# Designing a minibinder against a bacterial acyl-CoA thioester hydrolase

A tryptophan on a target helix is the most distinctive residue at this site on a bacterial acyl-CoA thioester hydrolase. The loops nearby add a phenylalanine, prolines and some charged side chains. The structures and binding effects below, however reasonable they look, are computed predictions and have not been measured.

Target sequence: MSERTRPGRADFRHFLEIPTRWGDNDAYAHVNNVVYYSFFDTVVSRFLLASGAIDLRTSTVIGVVVETGCRYLAPISFPDLVTAGLRVSRVGNTSIRYEIGIFRNSEEEASAEGHFVHVYVDRETQTRPTPLPQALRDAVSPLLVAP

Starting binder, 64 residues: GLPPFDMYAEPDGKIRPVLNRPATEDDARRFAAELRAYEPLIRRPVPEFTVDGIRAAMLALVRR

Backbone model:
């Protein structure tokens, strides 16, 4: 079996600092594991909206999450600084696989690593996959990393 | 239900207090006691994250 290493900040192409919230701490003084998926959604959503590739009011194609997962490597607690690092490992005809590293404070190794697979669908039906718009392909191209 | 107080630790080190529901000065005192017990667990020193400073901010929210 191959040995896994923690990803570093250098493995990612885009970064977003996310405030920690007191209410996200669980009874063990750790950011609850389900909150990490909101970090993933936040960095992906903020990137796409800032790029102009997706507009929540006018886009005819929207991303639907069909798969997400997280490996928890070290705890995070309020008031730690969360930095979400973003990269893309695959661009398909109708889908994009985003990969996220979650960094605690100034640490160079990730405290969590996850992925977020979007399938892009027609907004009206929300079920039928559609080819990625060119603007979306262009926006994510700089995030693409080799497998 | 929601606890009366919440807060965000911003990347620049500021604490942004939040009032989730109407609360009393007793609620602010209890919150301060909880924070005092939490202080030993802090990894990131945040200048605005002091028990007395947060208590004062929560009292200001209650009194509005």
């Amino acid at each position: 079996m191959s040995e896994r290493t923690r990803p570093g900040r250098a493995d990612f192409r885009h970064f977003l600092e996310i405030p920690t919230r007191w209410g996200d701490n669980d009874a063990y003084a750790h950011v609850n594991n389900v909150v990490y998926y909101s970090f993933f959604d936040t960095v992906v959503s903020r990137f796409l909206l800032a790029s102009g590739a997706i507009d929540l009011r006018t886009s005819t194609v929207i991303g639907v999450v069909v798969e997400t997962g997280c490996r928890y490597l070290a705890p995070i607690s309020f008031p730690d600084l969360v930095t979400a690092g973003l990269r893309v490992s695959r661009v398909g005809n109708t889908s994009i696989r985003y990969e996220i590293g979650i960094f605690r404070n100034s640490e160079e190794e990730a405290s969590a690593e996850g992925h977020f697979v979007h399938v892009y669908v027609d907004r009206e039906t929300q079920t039928r996959p559609t080819p990625l718009p060119q603007a979306l392909r262009d926006a994510v191209s700089p995030l693409l990393v080799a497998p | 239900g929601l606890p009366p107080f919440d807060m965000y630790a911003e990347p620049d080190g500021k604490i942004r207090p939040v009032l989730n529901r109407p609360a009393t000065e007793d609620d602010a005192r209890r919150f301060a006691a909880e924070l005092r017990a939490y202080e030993p667990l802090i990894r990131r020193p945040v200048p605005e994250f002091t028990v007395d400073g947060i208590r004062a901010a929560m009292l200001a929210l209650v009194r509005r």

The binder's first strand makes backbone hydrogen bonds to target T20 and W22. Its first helix lies against W22, and the following loop runs past target P79 and D80. Every replacement is in the binder, and each candidate is built on and compared with the running best, initially the starting design.

## 1. A9M

A9M is predicted to be strongly deleterious. Binder A9 hydrogen-bonds through its backbone to target T20 and packs against F78 and P79. Methionine keeps the bond and P79 but loses F78, which binder I15 picks up. Binder Y8 and E10 leave target P19, and binder P11 leaves target E17, suggesting that the longer side chain displaces the strand.

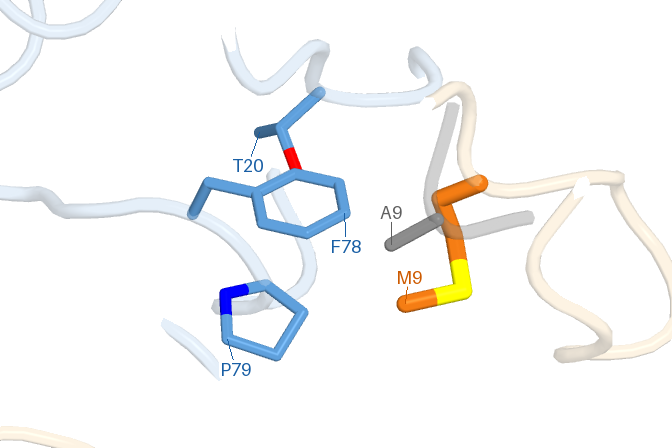
A9M beside target T20, F78 and P79, with the old side chain gray, the new one orange and target residues blue. These views use one predicted model apiece and draw its polar contacts as dashes; the text counts only contacts that most of the models share.

## 2. D6R + E10M

Predicted binding is greatly reduced by D6R + E10M, and no reliable complex emerges. Binder D6 normally forms a salt bridge with target R21 and a hydrogen bond to the G23 backbone, while E10 rests on target P19. An arginine facing R21 could turn attraction into repulsion, although E10M may also contribute.

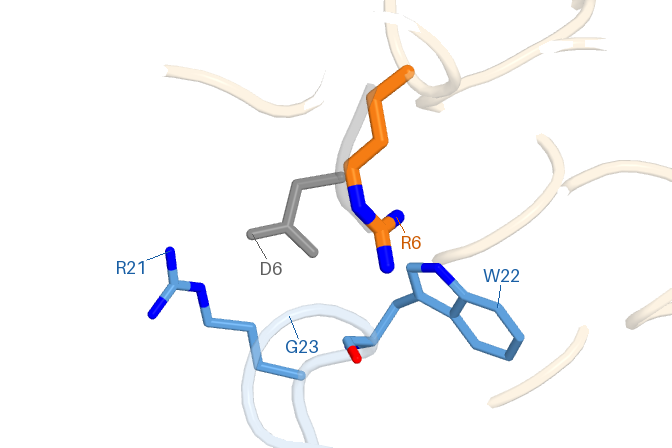
D6R near target R21, W22 and G23, overlaid on the earlier pose.

## 3. Y8R

Y8R is predicted to weaken binding sharply, leaving the binder's placement uncertain. Binder Y8 lies against target P19 and R21, and aromatic rings suit both proline and arginine as partners. The replacement probably suffers from losing that flat surface and bringing positive charge close to R21.

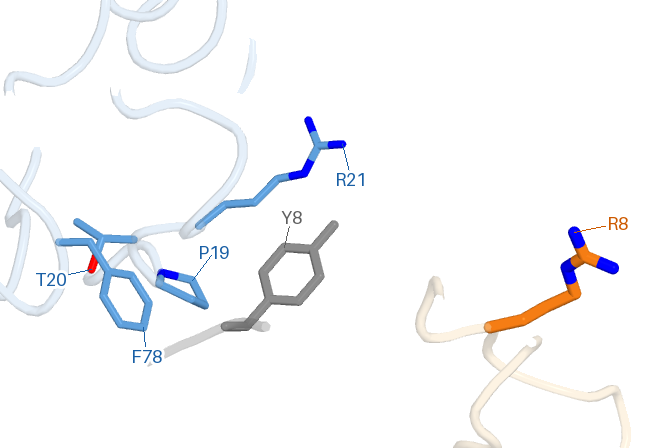
Y8R near target P19, T20, R21 and F78, overlaid on the earlier pose.

## 4. I42V

I42V is predicted to be beneficial and becomes the running best. This binder loop position touches target P79 with either side chain, so the contacts do not explain the gain. Valine is still nonpolar and β-branched, and being one carbon smaller may let it fit more comfortably.

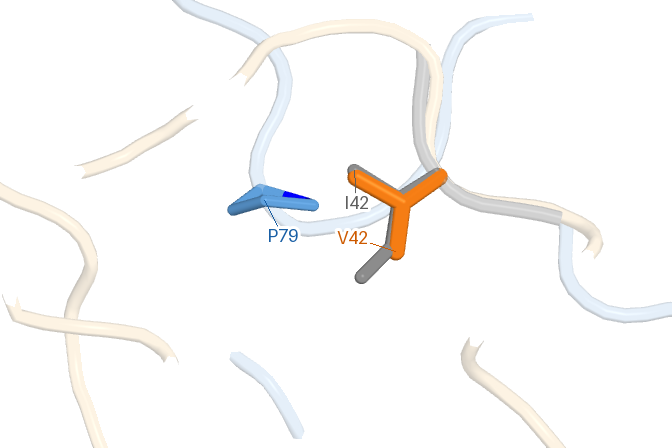
I42V next to target P79.

## 5. D6A + L35I

D6A + L35I is predicted to be highly deleterious, with no dependable binding arrangement. Alanine cannot make binder D6's salt bridge to target R21 or its side-chain hydrogen bond to G23. Isoleucine meanwhile reshapes the helix position that meets target W22. This candidate cannot separate the two effects.

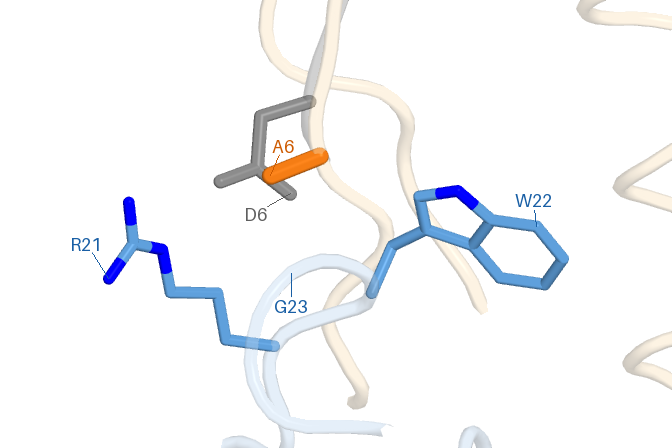
D6A near target R21, W22 and G23, overlaid on the earlier pose.

## 6. Y8F + F31M

With Y8F + F31M, predicted binding is much reduced. Binder F8 still meets target P19 and R21, and M31 still meets W22. Elsewhere, binder I15 gains target F78, but P11 loses target P19 and V46 loses P79. Removing either the tyrosine hydroxyl or the ring at position 31 might shift the fit.

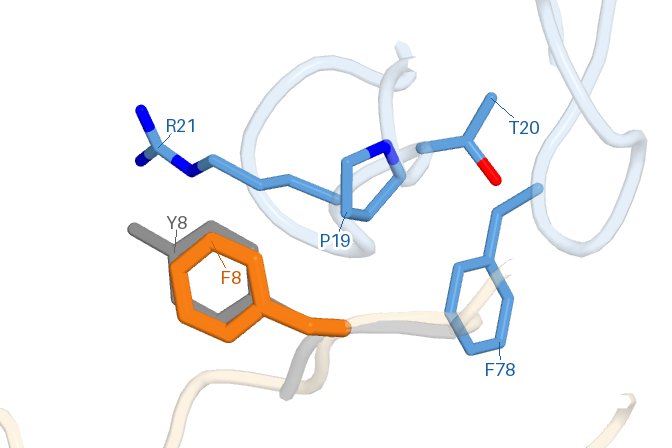
Y8F among target P19, T20, R21 and F78.

## 7. M7L

M7L is predicted to weaken binding substantially. Like methionine, leucine hydrogen-bonds through its backbone to target W22 and packs against W22 and F78. Its neighbours rearrange, however. Binder D6 gains a bond to the W22 backbone and I15 reaches F78, while packing is lost from binder D6, Y8 and F49 to target R21, P19 and P79, respectively. A branched side chain may fit these rings less well than flexible methionine.

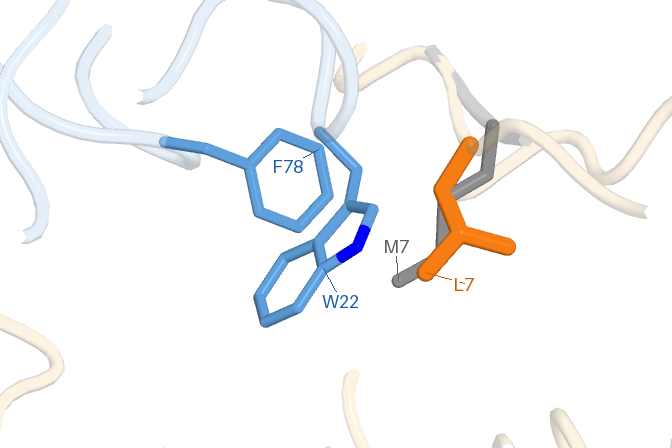
M7L against target W22 and F78.

## 8. I15V

Predicted binding is greatly reduced by I15V. Both side chains only graze target F78 from the binder's second strand, yet binder P11 loses its contact with target P19. The contacts hardly explain so large an effect. Perhaps isoleucine supports the first strand from within the binder.

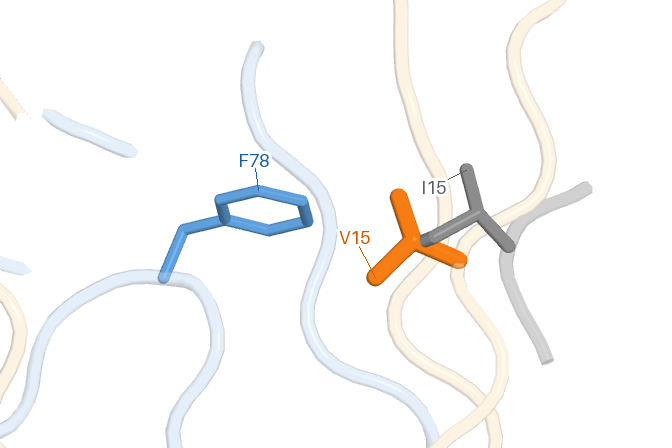
I15V near target F78.

## 9. E34I

E34I is predicted to be strongly deleterious. Isoleucine touches target W22 as glutamate does, but binder F31 and L35 lose that ring, and Y38 loses its hydrogen bond to the target F78 backbone. Binder F5 and D6 make new contacts with W22, and L35 with F78. The extra hydrophobicity seems to come at the price of a repositioned helix.

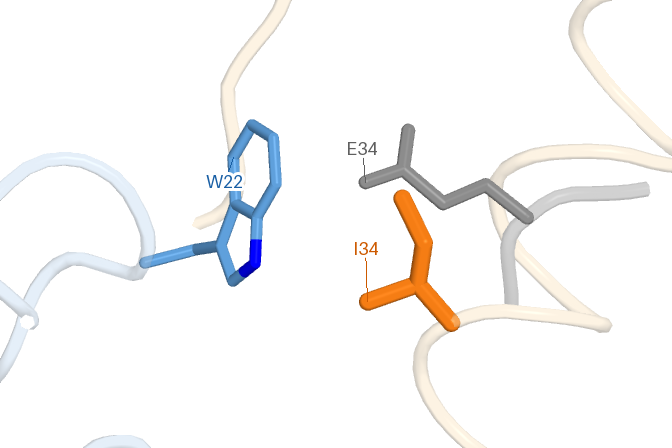
E34I beside target W22, with the old binder laid onto the new pose.

## 10. R44D

R44D is predicted to weaken binding. Binder R44 hydrogen-bonds to the target P79 backbone and lies along D80, L81 and N105. Aspartate gives these up for a salt bridge with target R104 and sits near the like-charged D80. Binder R43 also trades its bond to target S77 for one to the P75 backbone. The new ion pair apparently cannot make up for arginine's reach and hydrogen bonding.

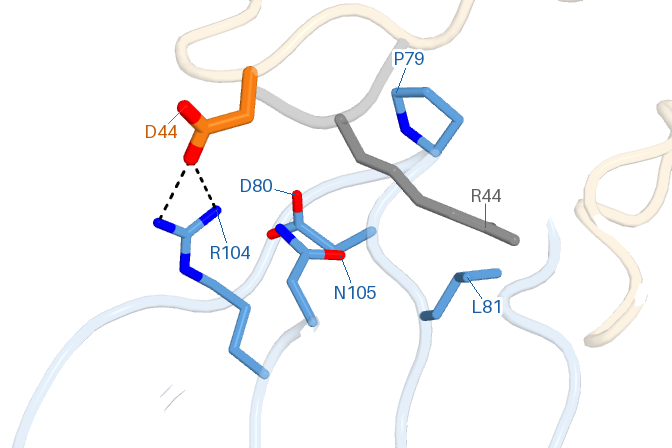
R44D among target P79, D80, L81, R104 and N105.

## 11. M7V

M7V is predicted to be very deleterious. Valine keeps the backbone bond to target W22 and the contact with F78 but no longer packs against the tryptophan. Binder D6 gains a bond to the W22 backbone, while binder Y8, E34 and F49 lose target P19, W22 and P79, respectively. Together with M7L, this suggests that the position needs both length and an unbranched shape.

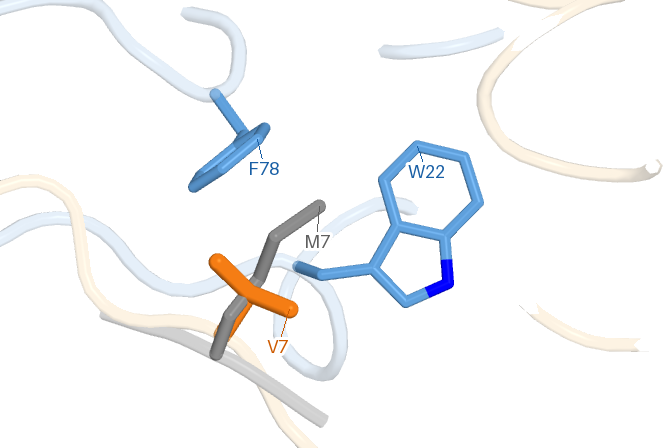
M7V beside target W22 and F78.

## 12. A9L + P11R

For A9L + P11R, predicted binding is sharply reduced and the complex cannot be modelled with confidence. Leucine adds bulk where binder A9 meets target F78 and P79, recalling A9M. Arginine replaces a rigid proline that touches target E17, P19 and L81. Either change could unsettle the strand, despite the possible attraction to E17.

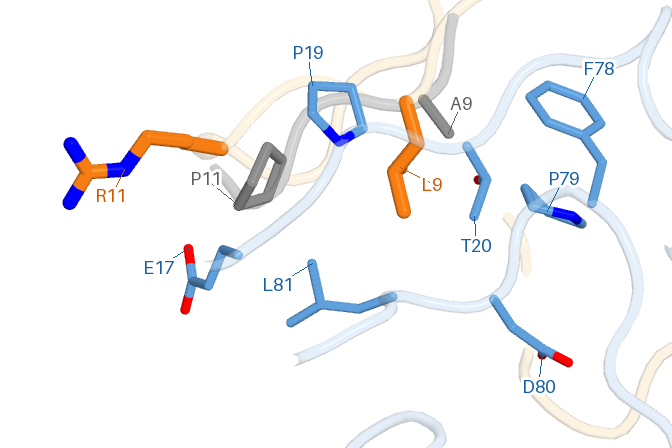
A9L + P11R near target E17, P19, T20, F78, P79 and L81.

## 13. Y8I + P11Y

Y8I + P11Y is predicted to weaken binding severely and yields no trustworthy pose. The binder loses the aromatic ring that covers target P19 and R21, along with the compact proline against E17, P19 and L81. Both positions share P19, so either replacement might spoil that patch.

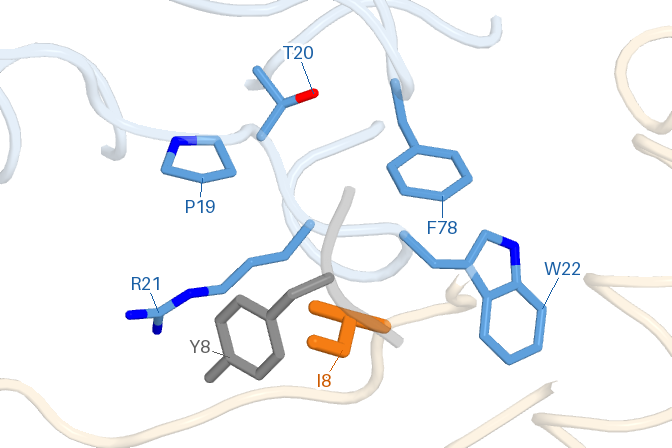
Y8I near target P19, T20, R21, W22 and F78.

## 14. M7F + R43M

M7F + R43M is predicted to be highly deleterious, with the docking left unresolved. Phenylalanine puts a rigid ring where binder M7 fits against target W22 and F78. Methionine at 43 cannot reproduce arginine's salt bridge to target D80 or its hydrogen bond to S77. Each is a plausible cause.

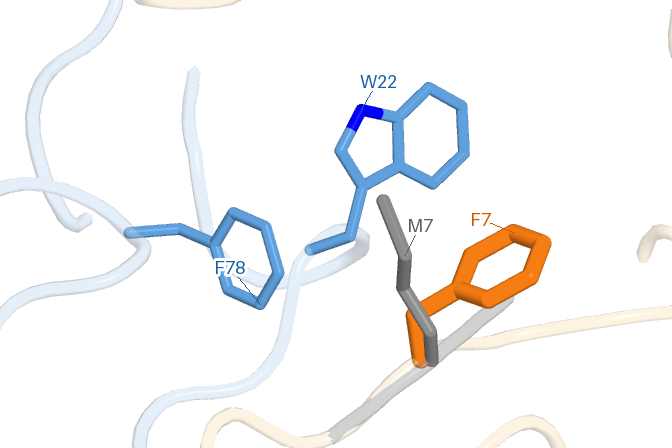
M7F beside target W22 and F78.

## 15. R43F

R43F alone leaves predicted binding greatly reduced, again without a credible pose. Binder R43 packs against target D80 and R104 and sits close to the positive charge of R104. Phenylalanine would remove that repulsion, but also the bonds to D80 and S77, which appear to matter more.

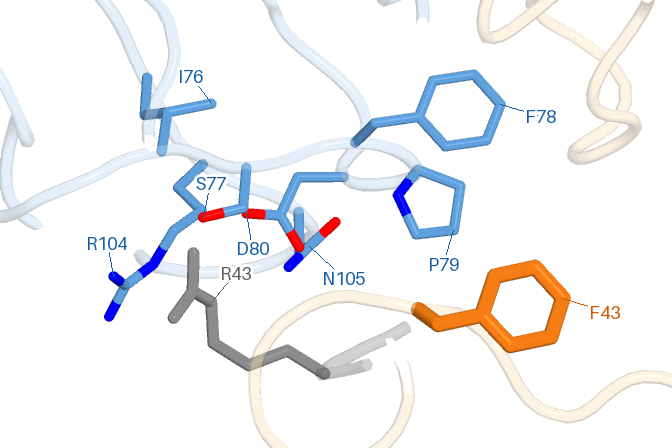
R43F near target S77, P79, D80 and R104, overlaid on the earlier pose.

## 16. P11I + F31W

P11I + F31W is predicted to be strongly deleterious, and no convincing complex forms. Isoleucine removes proline's backbone constraint beside target E17, P19 and L81, while tryptophan enlarges the binder ring touching target W22. A loosened loop or a crowded helix could be responsible.

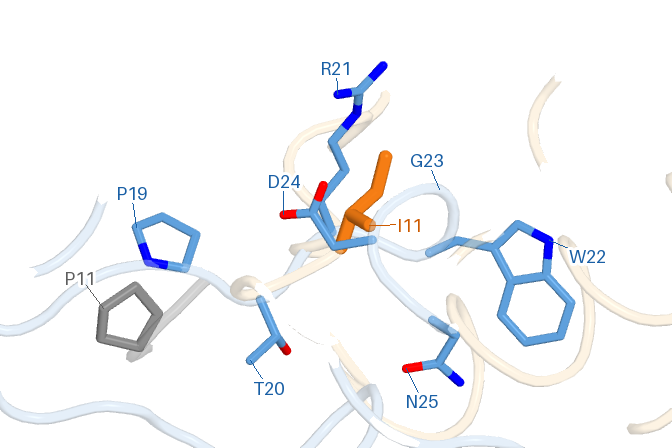
P11I with target residues P19 through N25, overlaid on the earlier pose.

## 17. Y8V

Y8V is predicted to weaken binding drastically, with no well-defined placement. Valine generally suits strands, but it is probably too small to span target P19 and R21 as binder Y8 does. Of the variants at this position, only the one containing phenylalanine retains a modelled interface, which points to a role for the ring.

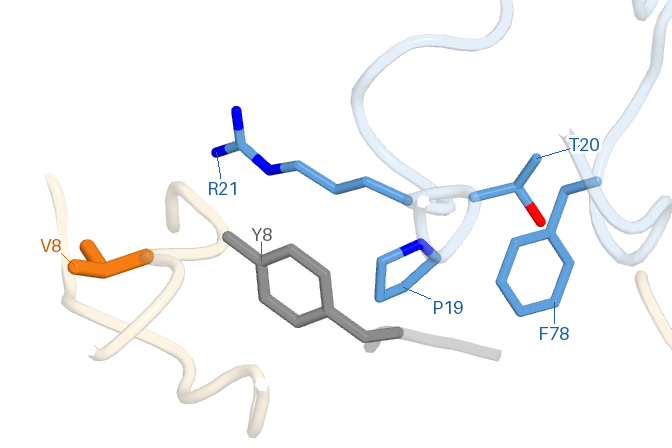
Y8V near target P19, T20, R21 and F78, overlaid on the earlier pose.

## 18. E34R + R44E

Predicted binding is much reduced with E34R + R44E. Binder R34 only brushes target W22. E44 forms a salt bridge with target R104 and a hydrogen bond to N105, but it lacks arginine's bond to the P79 backbone and approaches the negative target E107. Binder P11 and R43 also lose packing against target P19 and R104, respectively. The result echoes R44D, though E34R may share the blame.

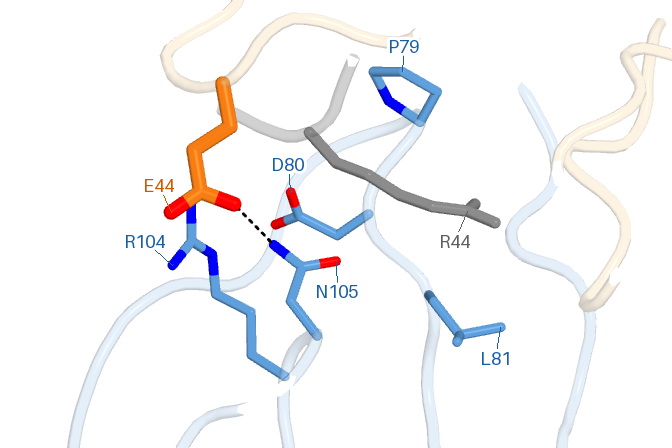
R44E among target P79, D80, L81, R104 and N105.

## 19. L35I + L41F

L35I + L41F is predicted to strengthen binding and becomes the running best. Binder I35 maintains the contact with target W22, and F41 packs against target A29, which leucine scarcely reaches. The larger ring may fill spare room there, but neither replacement is tested alone. Since L35I is tolerated here, D6A looks the likelier problem in candidate 5.

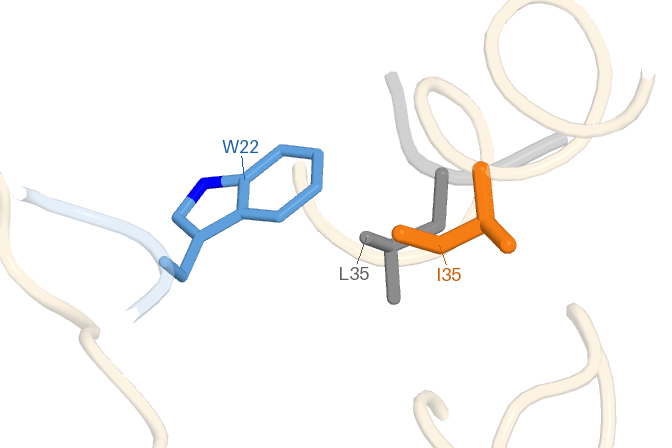
L35I against target W22.

## The final design

The best design overall is candidate 19, carrying L35I + L41F + I42V. Its predicted binding is greatly improved over the start, and its interface is modelled with confidence.

Final sequence: GLPPFDMYAEPDGKIRPVLNRPATEDDARRFAAEIRAYEPFVRRPVPEFTVDGIRAAMLALVRR

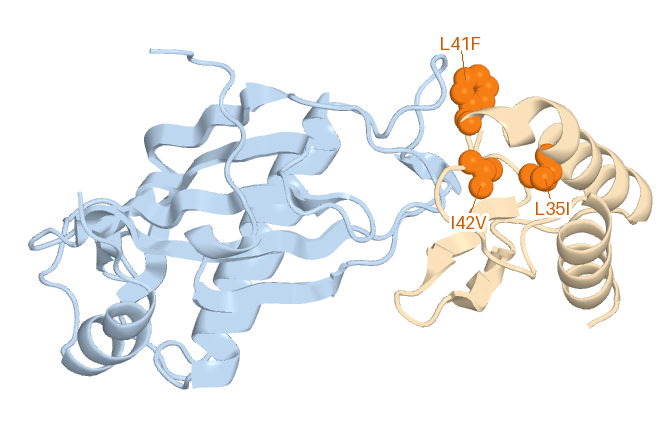
The final complex, with the target pale blue, the binder pale orange and side chains that differ from the start as orange spheres.

## What this target wants from a binder

The predictions favor a closely fitted first strand with backbone bonds to target T20 and W22. On the binder, that means flexible methionine at 7 against target W22 and F78, tyrosine at 8 over P19 and R21, and small alanine at 9. Acidic D6 and rigid P11 also look worth keeping, though both are changed only in pairs.

They also favor nonpolar cover for target W22, A29, F78 and P79, supplied by binder F31, I35, Y38, F41, V42, V46 and F49. Y38 adds hydrogen bonds to target N25 and the F78 backbone. In the binder loop, arginine is preferred at 43 for target S77 and D80, and at 44 for the P79 backbone.

The changes to avoid, according to these predictions, are branching at binder position 7, loss of the ring at 8, bulk at 9, shortening I15, hydrophobic residues at 43 and acids at 44. E34I adds a last caution: a more hydrophobic side chain beside target W22 can cost the contacts around it.